# Shaping a minibinder against a bacterial nucleotidyltransferase domain

The binder covers a mixed surface on a bacterial nucleotidyltransferase domain-containing protein: an arginine-rich helix, a patch of strands with exposed aspartates, and a largely nonpolar loop between short helices. All structures and binding effects here are computed predictions, not measurements.

Target sequence: MVARIVKHFNPEKVILFGSRARGDAGPDSDVDLLVVMRHEGNSREVRLAIRKLLADIPIAKDVFVTTPEEFAWRQRVVGTLEHPAAEEGKVLYARPGEGDPSGQRMGH

Starting binder, 92 residues: SNYFTIIIRKSMSEKEKRRLLRLLARAARKLGVNITAEELYEILKPYIEGEDDPDYVQLDAIPLPSKNGRPVALAILKRGNRITVTVGYILQ

Predicted complex (target, then binder):
Amino acid sequence: MVARIVKHFNPEKVILFGSRARGDAGPDSDVDLLVVMRHEGNSREVRLAIRKLLADIPIAKDVFVTTPEEFAWRQRVVGTLEHPAAEEGKVLYARPGEGDPSGQRMGH
Amino acid sequence: SNYFTIIIRKSMSEKEKRRLLRLLARAARKLGVNITAEELYEILKPYIEGEDDPDYVQLDAIPLPSKNGRPVALAILKRGNRITVTVGYILQ
């Protein structure tokens, strides 16, 4: 899942959040992914493109898109998706060279 | 408290929507934001009147001017027919 997103969209980060990041997910819980990336046009079109890329995977999933600039400030706003992603999220991918060339915070 | 949340559903009457927005405006004023229920309705109008897409979550965050010197924001999260709106201080 993450490898396809990285290959096709070259995001800065992919963050797992929600119940699966907290470790309290049930069998019916969605996988909540926040994709941090720059994009042209509106984020709805990018979100739909990512959903289409992942459509053959039989896992309930929600994919959200934010820009690095939006992520930086919205994570401090209660009520956004960026806030729980920053507080309790698990970084599944971080682009090398964005402050850590080794990528040591890759999700496990 | 440092934030206040309401939930608006598209199926609610206009009277009930405006009642909830008056509560949100009162909460915003306690945070030092001078905003009316009518102004909040105009901000939320595209979400209230827009199409409900159960497969798409809409998110917005809007800084609000505050007299208290502490930054305030309005967070909007629309999922299906549910619009969750939070006014609160921006955390450090």

A script chooses the substitutions, all in the binder. Each variant is built from and compared with the best design so far, which is replaced only when a variant improves on it.

## Lysine in place of Tyr56

What verdict would you give this substitution for binding the target?

Unfavourable; predicted binding goes down. The loop tyrosine rests against the target's Arg44 and Arg47, whereas lysine finds no lasting partner. A positive charge probably suits these arginines less than a flat ring does.

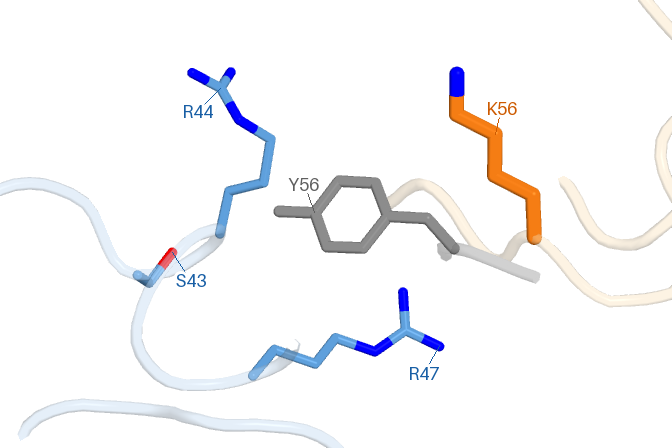
Lysine at 56 near the target's Arg44 and Arg47, with the old side chain gray, the new one orange and target residues blue. In every panel, a dashed line is a polar contact in that particular model; a bond that most other predictions lack is treated as absent in the text.

## Alanine in place of Asp55, phenylalanine in place of Leu77 and Arg79

Is the interaction likely to be reinforced by this set?

No, it is predicted to be undermined. Alanine keeps the backbone hydrogen bond to the target's Arg47, but the third strand loses its packing on the target's Leu81 and its salt bridge to Asp62. Either loss could matter.

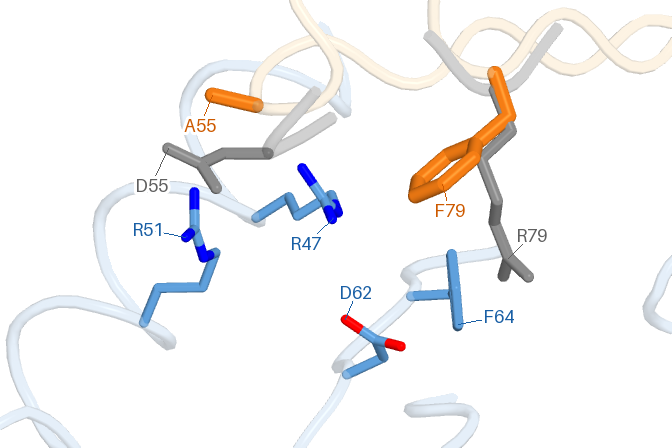
Alanine at 55 and phenylalanine at 79 with the target's Arg47, Arg51, Asp62 and Phe64.

## Leucine in place of Ala61

Does this give tighter, looser or the same binding?

Much looser, by prediction. Alanine, on the second strand, nestles against the target's Trp73 and Arg74. With leucine, the binder cannot be placed reliably, suggesting the side chain reaches too far.

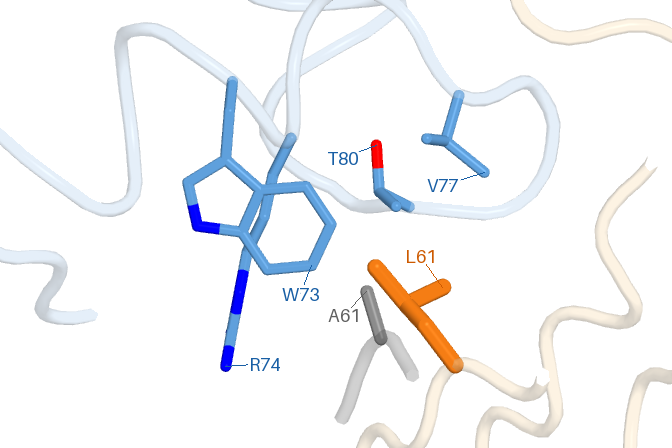
Leucine at 61 with the target's Trp73, Arg74 and Val77.

## Leucine in place of Ala73, valine in place of Ala75, alanine in place of Gln92

Is this a gain, a loss or a wash?

A predicted loss. The original alanines sit against the target's Val77 and Gly79, while the terminal glutamine only grazes Arg76. The variant's position is uncertain. Crowding against the target's loop is plausible, but no substitution can be singled out.

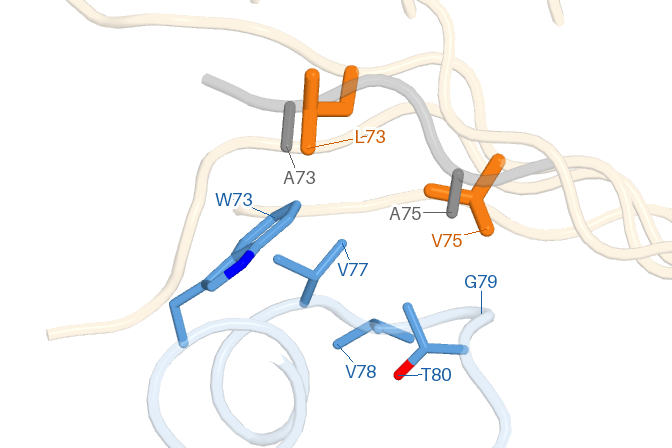
Leucine at 73 and valine at 75 with the target's Val77, Val78 and Gly79.

## Glutamate in place of Asp53, histidine in place of Ala75, tryptophan in place of Leu91

How would you judge these for binding?

Very unfavourable; predicted binding drops sharply. The original residues supply a salt bridge to the target's Arg44, packing on Gly79 and backbone hydrogen bonds with Arg76. No dependable binding arrangement emerges, perhaps because the new rings are too bulky.

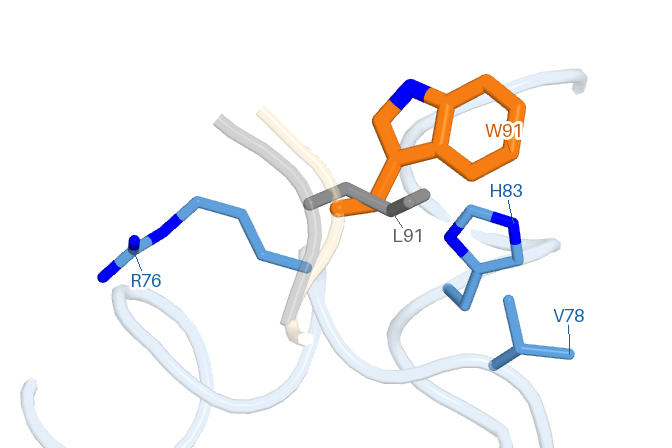
Tryptophan at 91, laid onto the earlier design's pose, with the target's Arg76, Val78 and His83.

## Serine in place of Leu59, phenylalanine in place of Tyr89, proline in place of Ile90

Are these likely to reinforce the interaction?

No, it is expected to stay about as it is. Serine keeps contact with the target's Leu81 but not Thr80, and proline keeps Arg76 and Val77 but not Trp73. Position 89 contributes little contact either way.

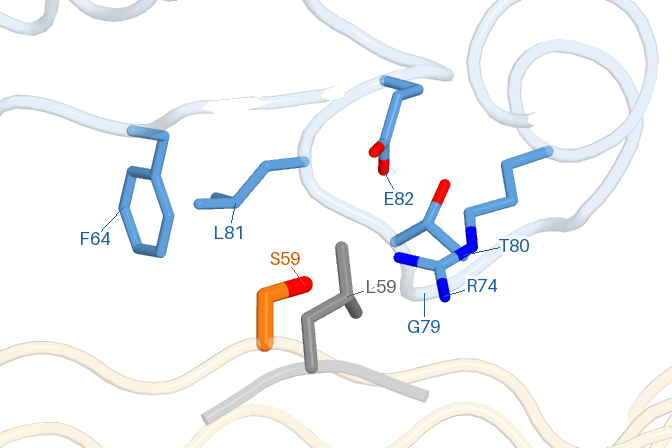
Serine at 59 with the target's Thr80, Leu81 and Glu82.

## Serine in place of Leu59

Is binding tighter, looser or the same with this alone?

Tighter, by prediction, and serine is carried forward. It still touches the target's Leu81, and the binder's Val57 gains a backbone hydrogen bond to the target's Arg47. A smaller, polar residue may let the neighbouring loop settle. The previous variant's other substitutions apparently offset this benefit.

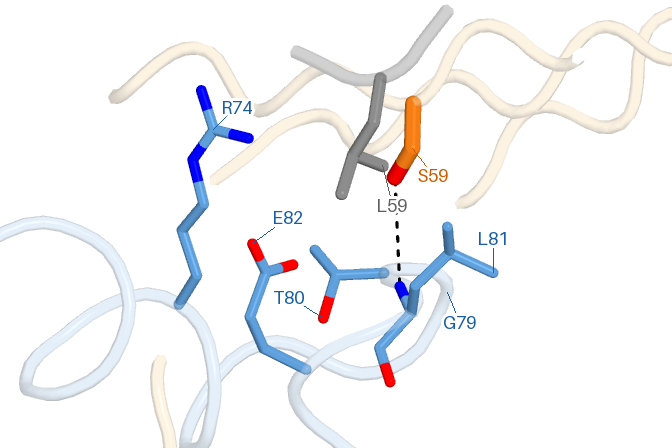
Serine at 59 with the target's Arg74, Thr80 and Leu81.

## Glycine in place of Ala61, glutamate in place of Pro63, serine in place of Ala75

Gain, loss or wash?

A computed loss. Serine adds a hydrogen bond to the target's Val78 backbone, but positions 61 and 63 now only brush the target's Trp73. Lost nonpolar cover on that ring may outweigh the new bond.

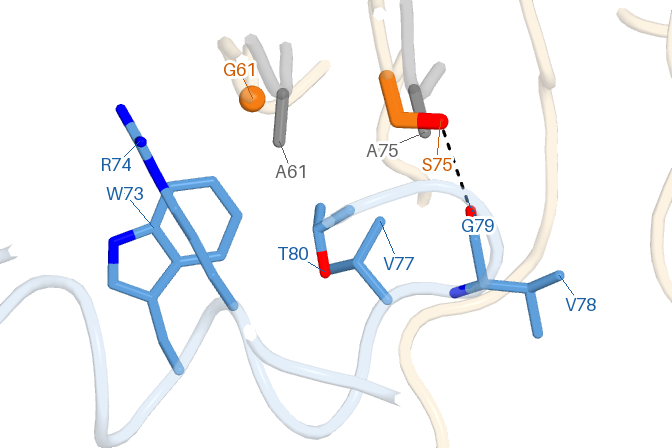
Glycine at 61 and serine at 75 with the target's Trp73, Arg74 and Val78.

## Lysine in place of Arg19, phenylalanine in place of Leu31, valine in place of Ala73

What is your verdict on this set?

Neutral; predicted binding is about flat. Positions 19 and 31, in the first helix, make no sustained target contact. Valine meets the target's Val77 as alanine does. The binder's Arg79 gains a salt bridge to the target's Asp32, while other contacts fade.

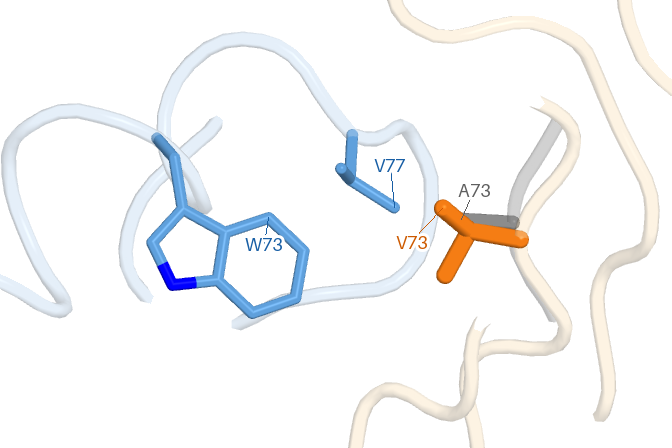
Valine at 73 with the target's Trp73 and Val77.

## Valine in place of Ile62, serine in place of Ile90, histidine in place of Leu91

Is the interaction likely to be reinforced here?

No, it is predicted to be severely undermined. Serine gives up isoleucine's packing on the target's Trp73, Arg76 and Val77. Histidine touches Arg76, but the backbone hydrogen bonds disappear. With position 62 marginal already, the binder's loosened tail is the likelier cause.

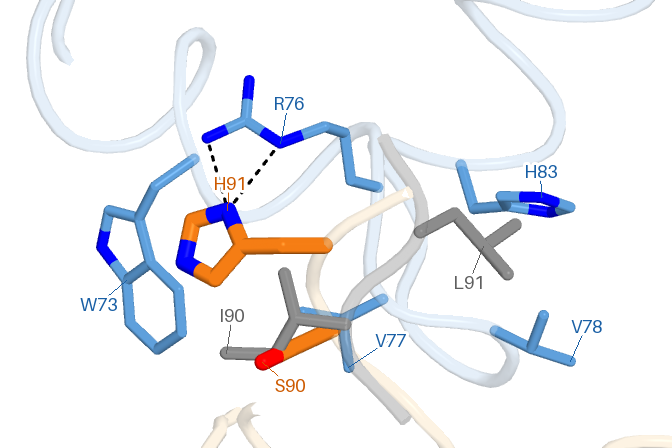
Serine at 90 and histidine at 91 with the target's Trp73, Arg76 and Val77.

## Asparagine in place of Ser59, valine in place of Ala61, tyrosine in place of Leu77

Would you expect tighter, looser or unchanged binding?

Tighter in the model, and all three are carried forward. Asparagine hydrogen-bonds to the target's Glu82 and Leu81 backbone, while its own backbone bonds to Arg74. Valine, shorter than the leucine tried earlier, adds contact with the target's Val77, and tyrosine keeps Leu81. The polar network may help, though credit cannot be divided.

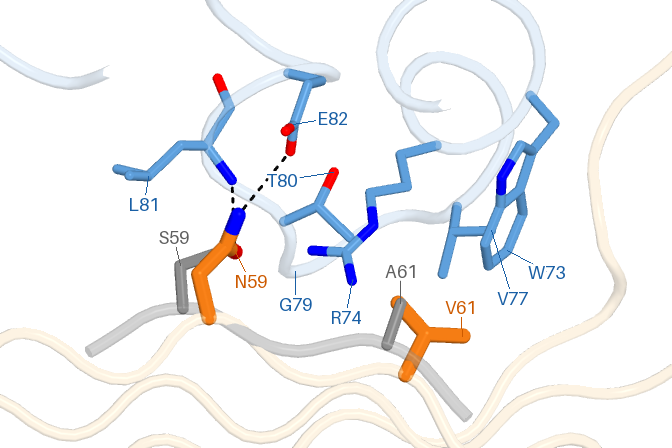
Asparagine at 59 and valine at 61 with the target's Arg74, Val77, Leu81 and Glu82.

## Histidine in place of Tyr56

Is this swap a gain, a loss or a wash?

A predicted wash. Histidine lies against the target's Arg44 as tyrosine does. Given the lysine result, a flat ring seems to be the useful feature.

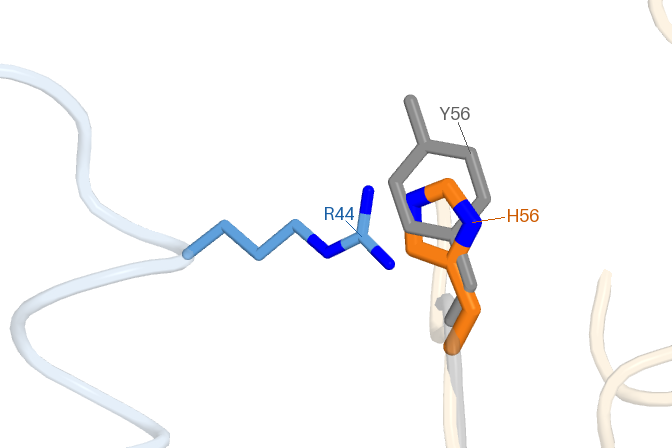
Histidine at 56 with the target's Arg44.

## Tyrosine in place of Asn59, arginine in place of Tyr77, proline in place of Ile90

What verdict do these earn?

Unfavourable; predicted binding falls. Arginine and proline preserve their positions' contacts, and Tyr59 touches more surface, including the target's Phe64. However, its backbone bond to Arg74 goes, as do the binder's Asp55 links to the target's Arg47 and Arg51. Broader packing apparently does not compensate.

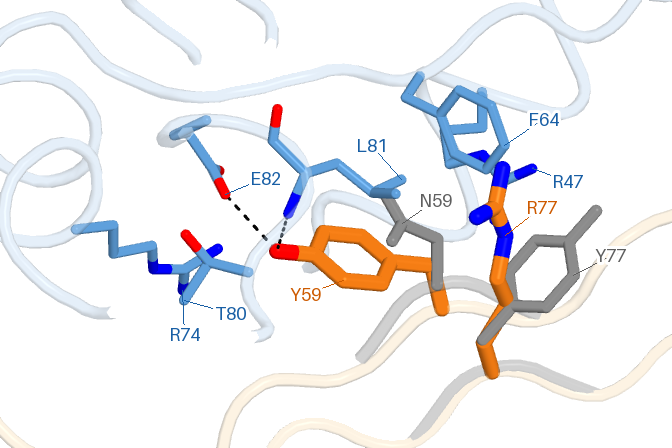
Tyrosine at 59 and arginine at 77 near the target's Phe64 and Leu81, with the old binder laid onto the new pose.

## Methionine in place of Leu91

Is this likely to strengthen the interaction?

No, little change is predicted. Methionine keeps the backbone hydrogen bonds with the target's Arg76 and trades contact with Val78 for His83. Either flexible, nonpolar side chain seems adequate.

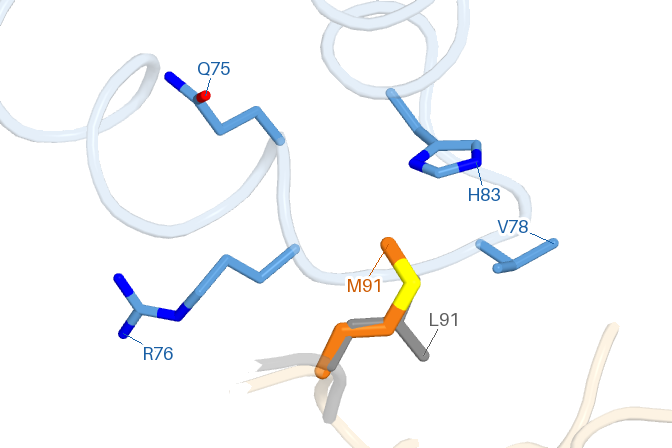
Methionine at 91 with the target's Arg76, Val78 and His83.

## Tyrosine in place of Ala73, arginine in place of Tyr77, proline in place of Ile90

Tighter, looser or the same?

Looser, by prediction. Tyrosine gains packing on the target's Val77, proline loses it, and arginine retains Leu81. These contacts explain little, although the arginine and proline pair also appears in an earlier setback.

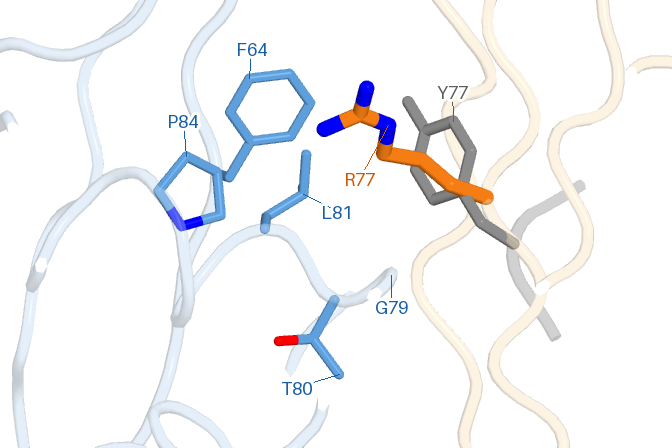
Arginine at 77 with the target's Phe64, Thr80 and Leu81.

## Proline in place of Gln58, leucine in place of Ala73, threonine in place of Tyr77

Does this add up to a gain, a loss or a wash?

A predicted gain, and all three are carried forward. Leucine packs against the target's Val77, which alanine only skims, and threonine meets both Thr80 and Leu81. Proline makes no lasting contact but may stiffen its loop. The binder's Arg79 now avoids the target's like-charged Arg47 and reaches Asp32 and Phe64. No single substitution can claim the improvement.

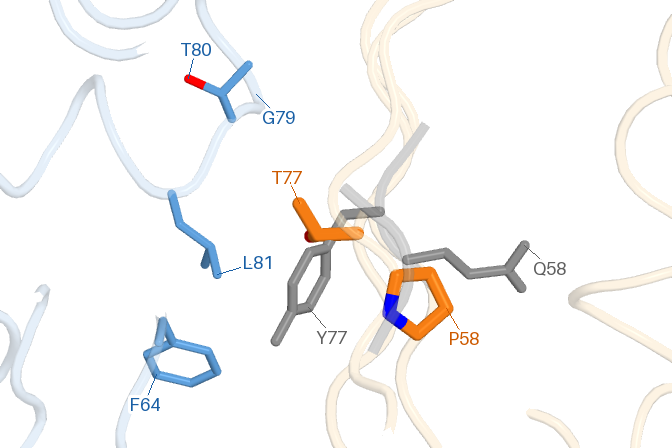
Proline at 58 and threonine at 77 with the target's Phe64, Thr80 and Leu81.

## Alanine in place of Val61, aspartate in place of Ile62, leucine in place of Thr77

What verdict would you give this combination?

Neutral; computed binding hardly moves. Alanine keeps the target's Trp73 but loses Val77, leucine keeps Leu81 but loses Thr80, and position 62 stays out of contact. A new hydrogen bond from the binder's Asn59 to the target's Arg74 may compensate.

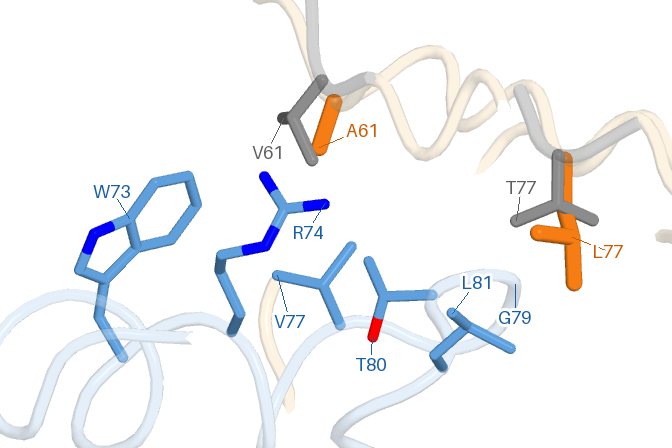
Alanine at 61 and leucine at 77 with the target's Trp73, Val77, Thr80 and Leu81.

## Glutamine in place of Asn59

Is the longer amide likely to reinforce the interaction?

No, it is predicted to weaken it. Glutamine still hydrogen-bonds to the target's Leu81 and Glu82, but the backbone bond to Arg74 disappears and the binder's Val61 leaves the target's Val77. The extra carbon probably nudges the strand out of place.

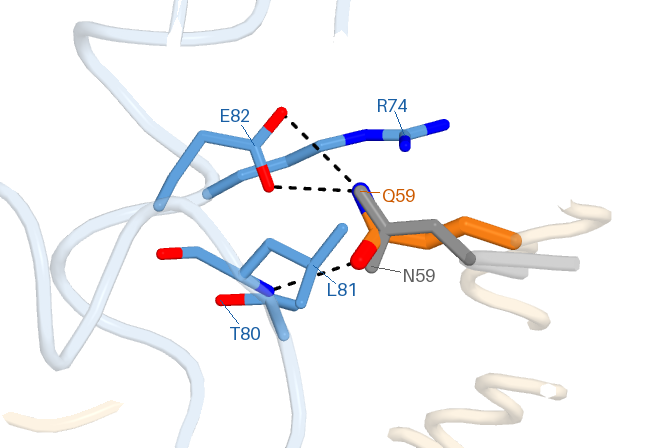
Glutamine at 59 with the target's Arg74, Leu81 and Glu82.

## Asparagine in place of Asp53, histidine in place of Pro54, glutamate in place of Asp55

Is binding tighter, looser or the same?

About the same, by prediction. The loop loses its links to the target's Arg51, including a salt bridge. Histidine keeps a backbone bond to Arg47, and glutamate moves from Arg47 to Leu48. This loop appears forgiving.

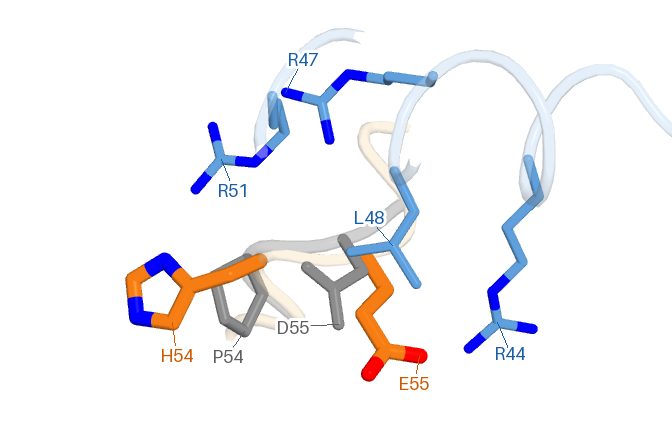
Histidine at 54 and glutamate at 55 with the target's Arg47, Leu48 and Arg51.

## The resulting design

The best design overall carries Pro58, Asn59, Val61, Leu73 and Thr77. Its interface is modelled with confidence, and it is predicted to bind far better than the start.

Final sequence: SNYFTIIIRKSMSEKEKRRLLRLLARAARKLGVNITAEELYEILKPYIEGEDDPDYVPNDVIPLPSKNGRPVLLAITKRGNRITVTVGYILQ

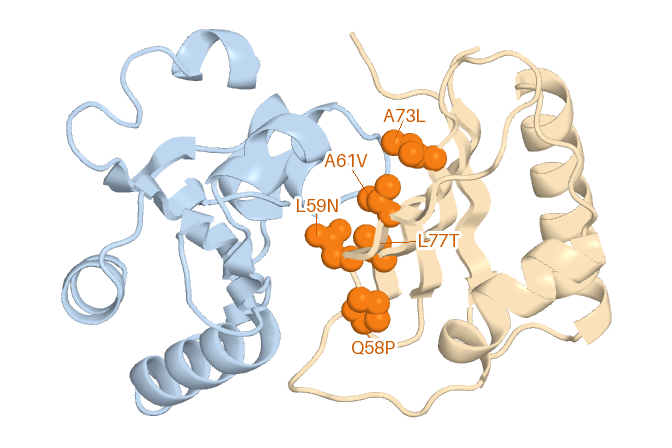
The final complex, with the target pale blue, the binder pale orange and side chains that differ from the start as orange spheres.

## What does this target want from a binder?

The predictions favour close, mostly nonpolar cover over the target's Trp73 to Leu81. That means alanine or valine at binder position 61, alanine at 75, and room for leucine at 73 and threonine or leucine at 77. In the tail, they favour isoleucine at 90 and leucine or methionine at 91, whose backbone bonds to the target's Arg76.

Around that patch, they favour a compact polar residue at 59, especially asparagine facing the target's Leu81 and Glu82. A ring at 56 suits the target's Arg44, and arginine at 79 complements its Asp32 and Asp62.

They argue against lysine at 56, glutamine at 59 and leucine at 61. Less certainly, since these come in combinations, they discourage enlarging position 75, pairing arginine at 77 with proline at 90, and making the tail polar.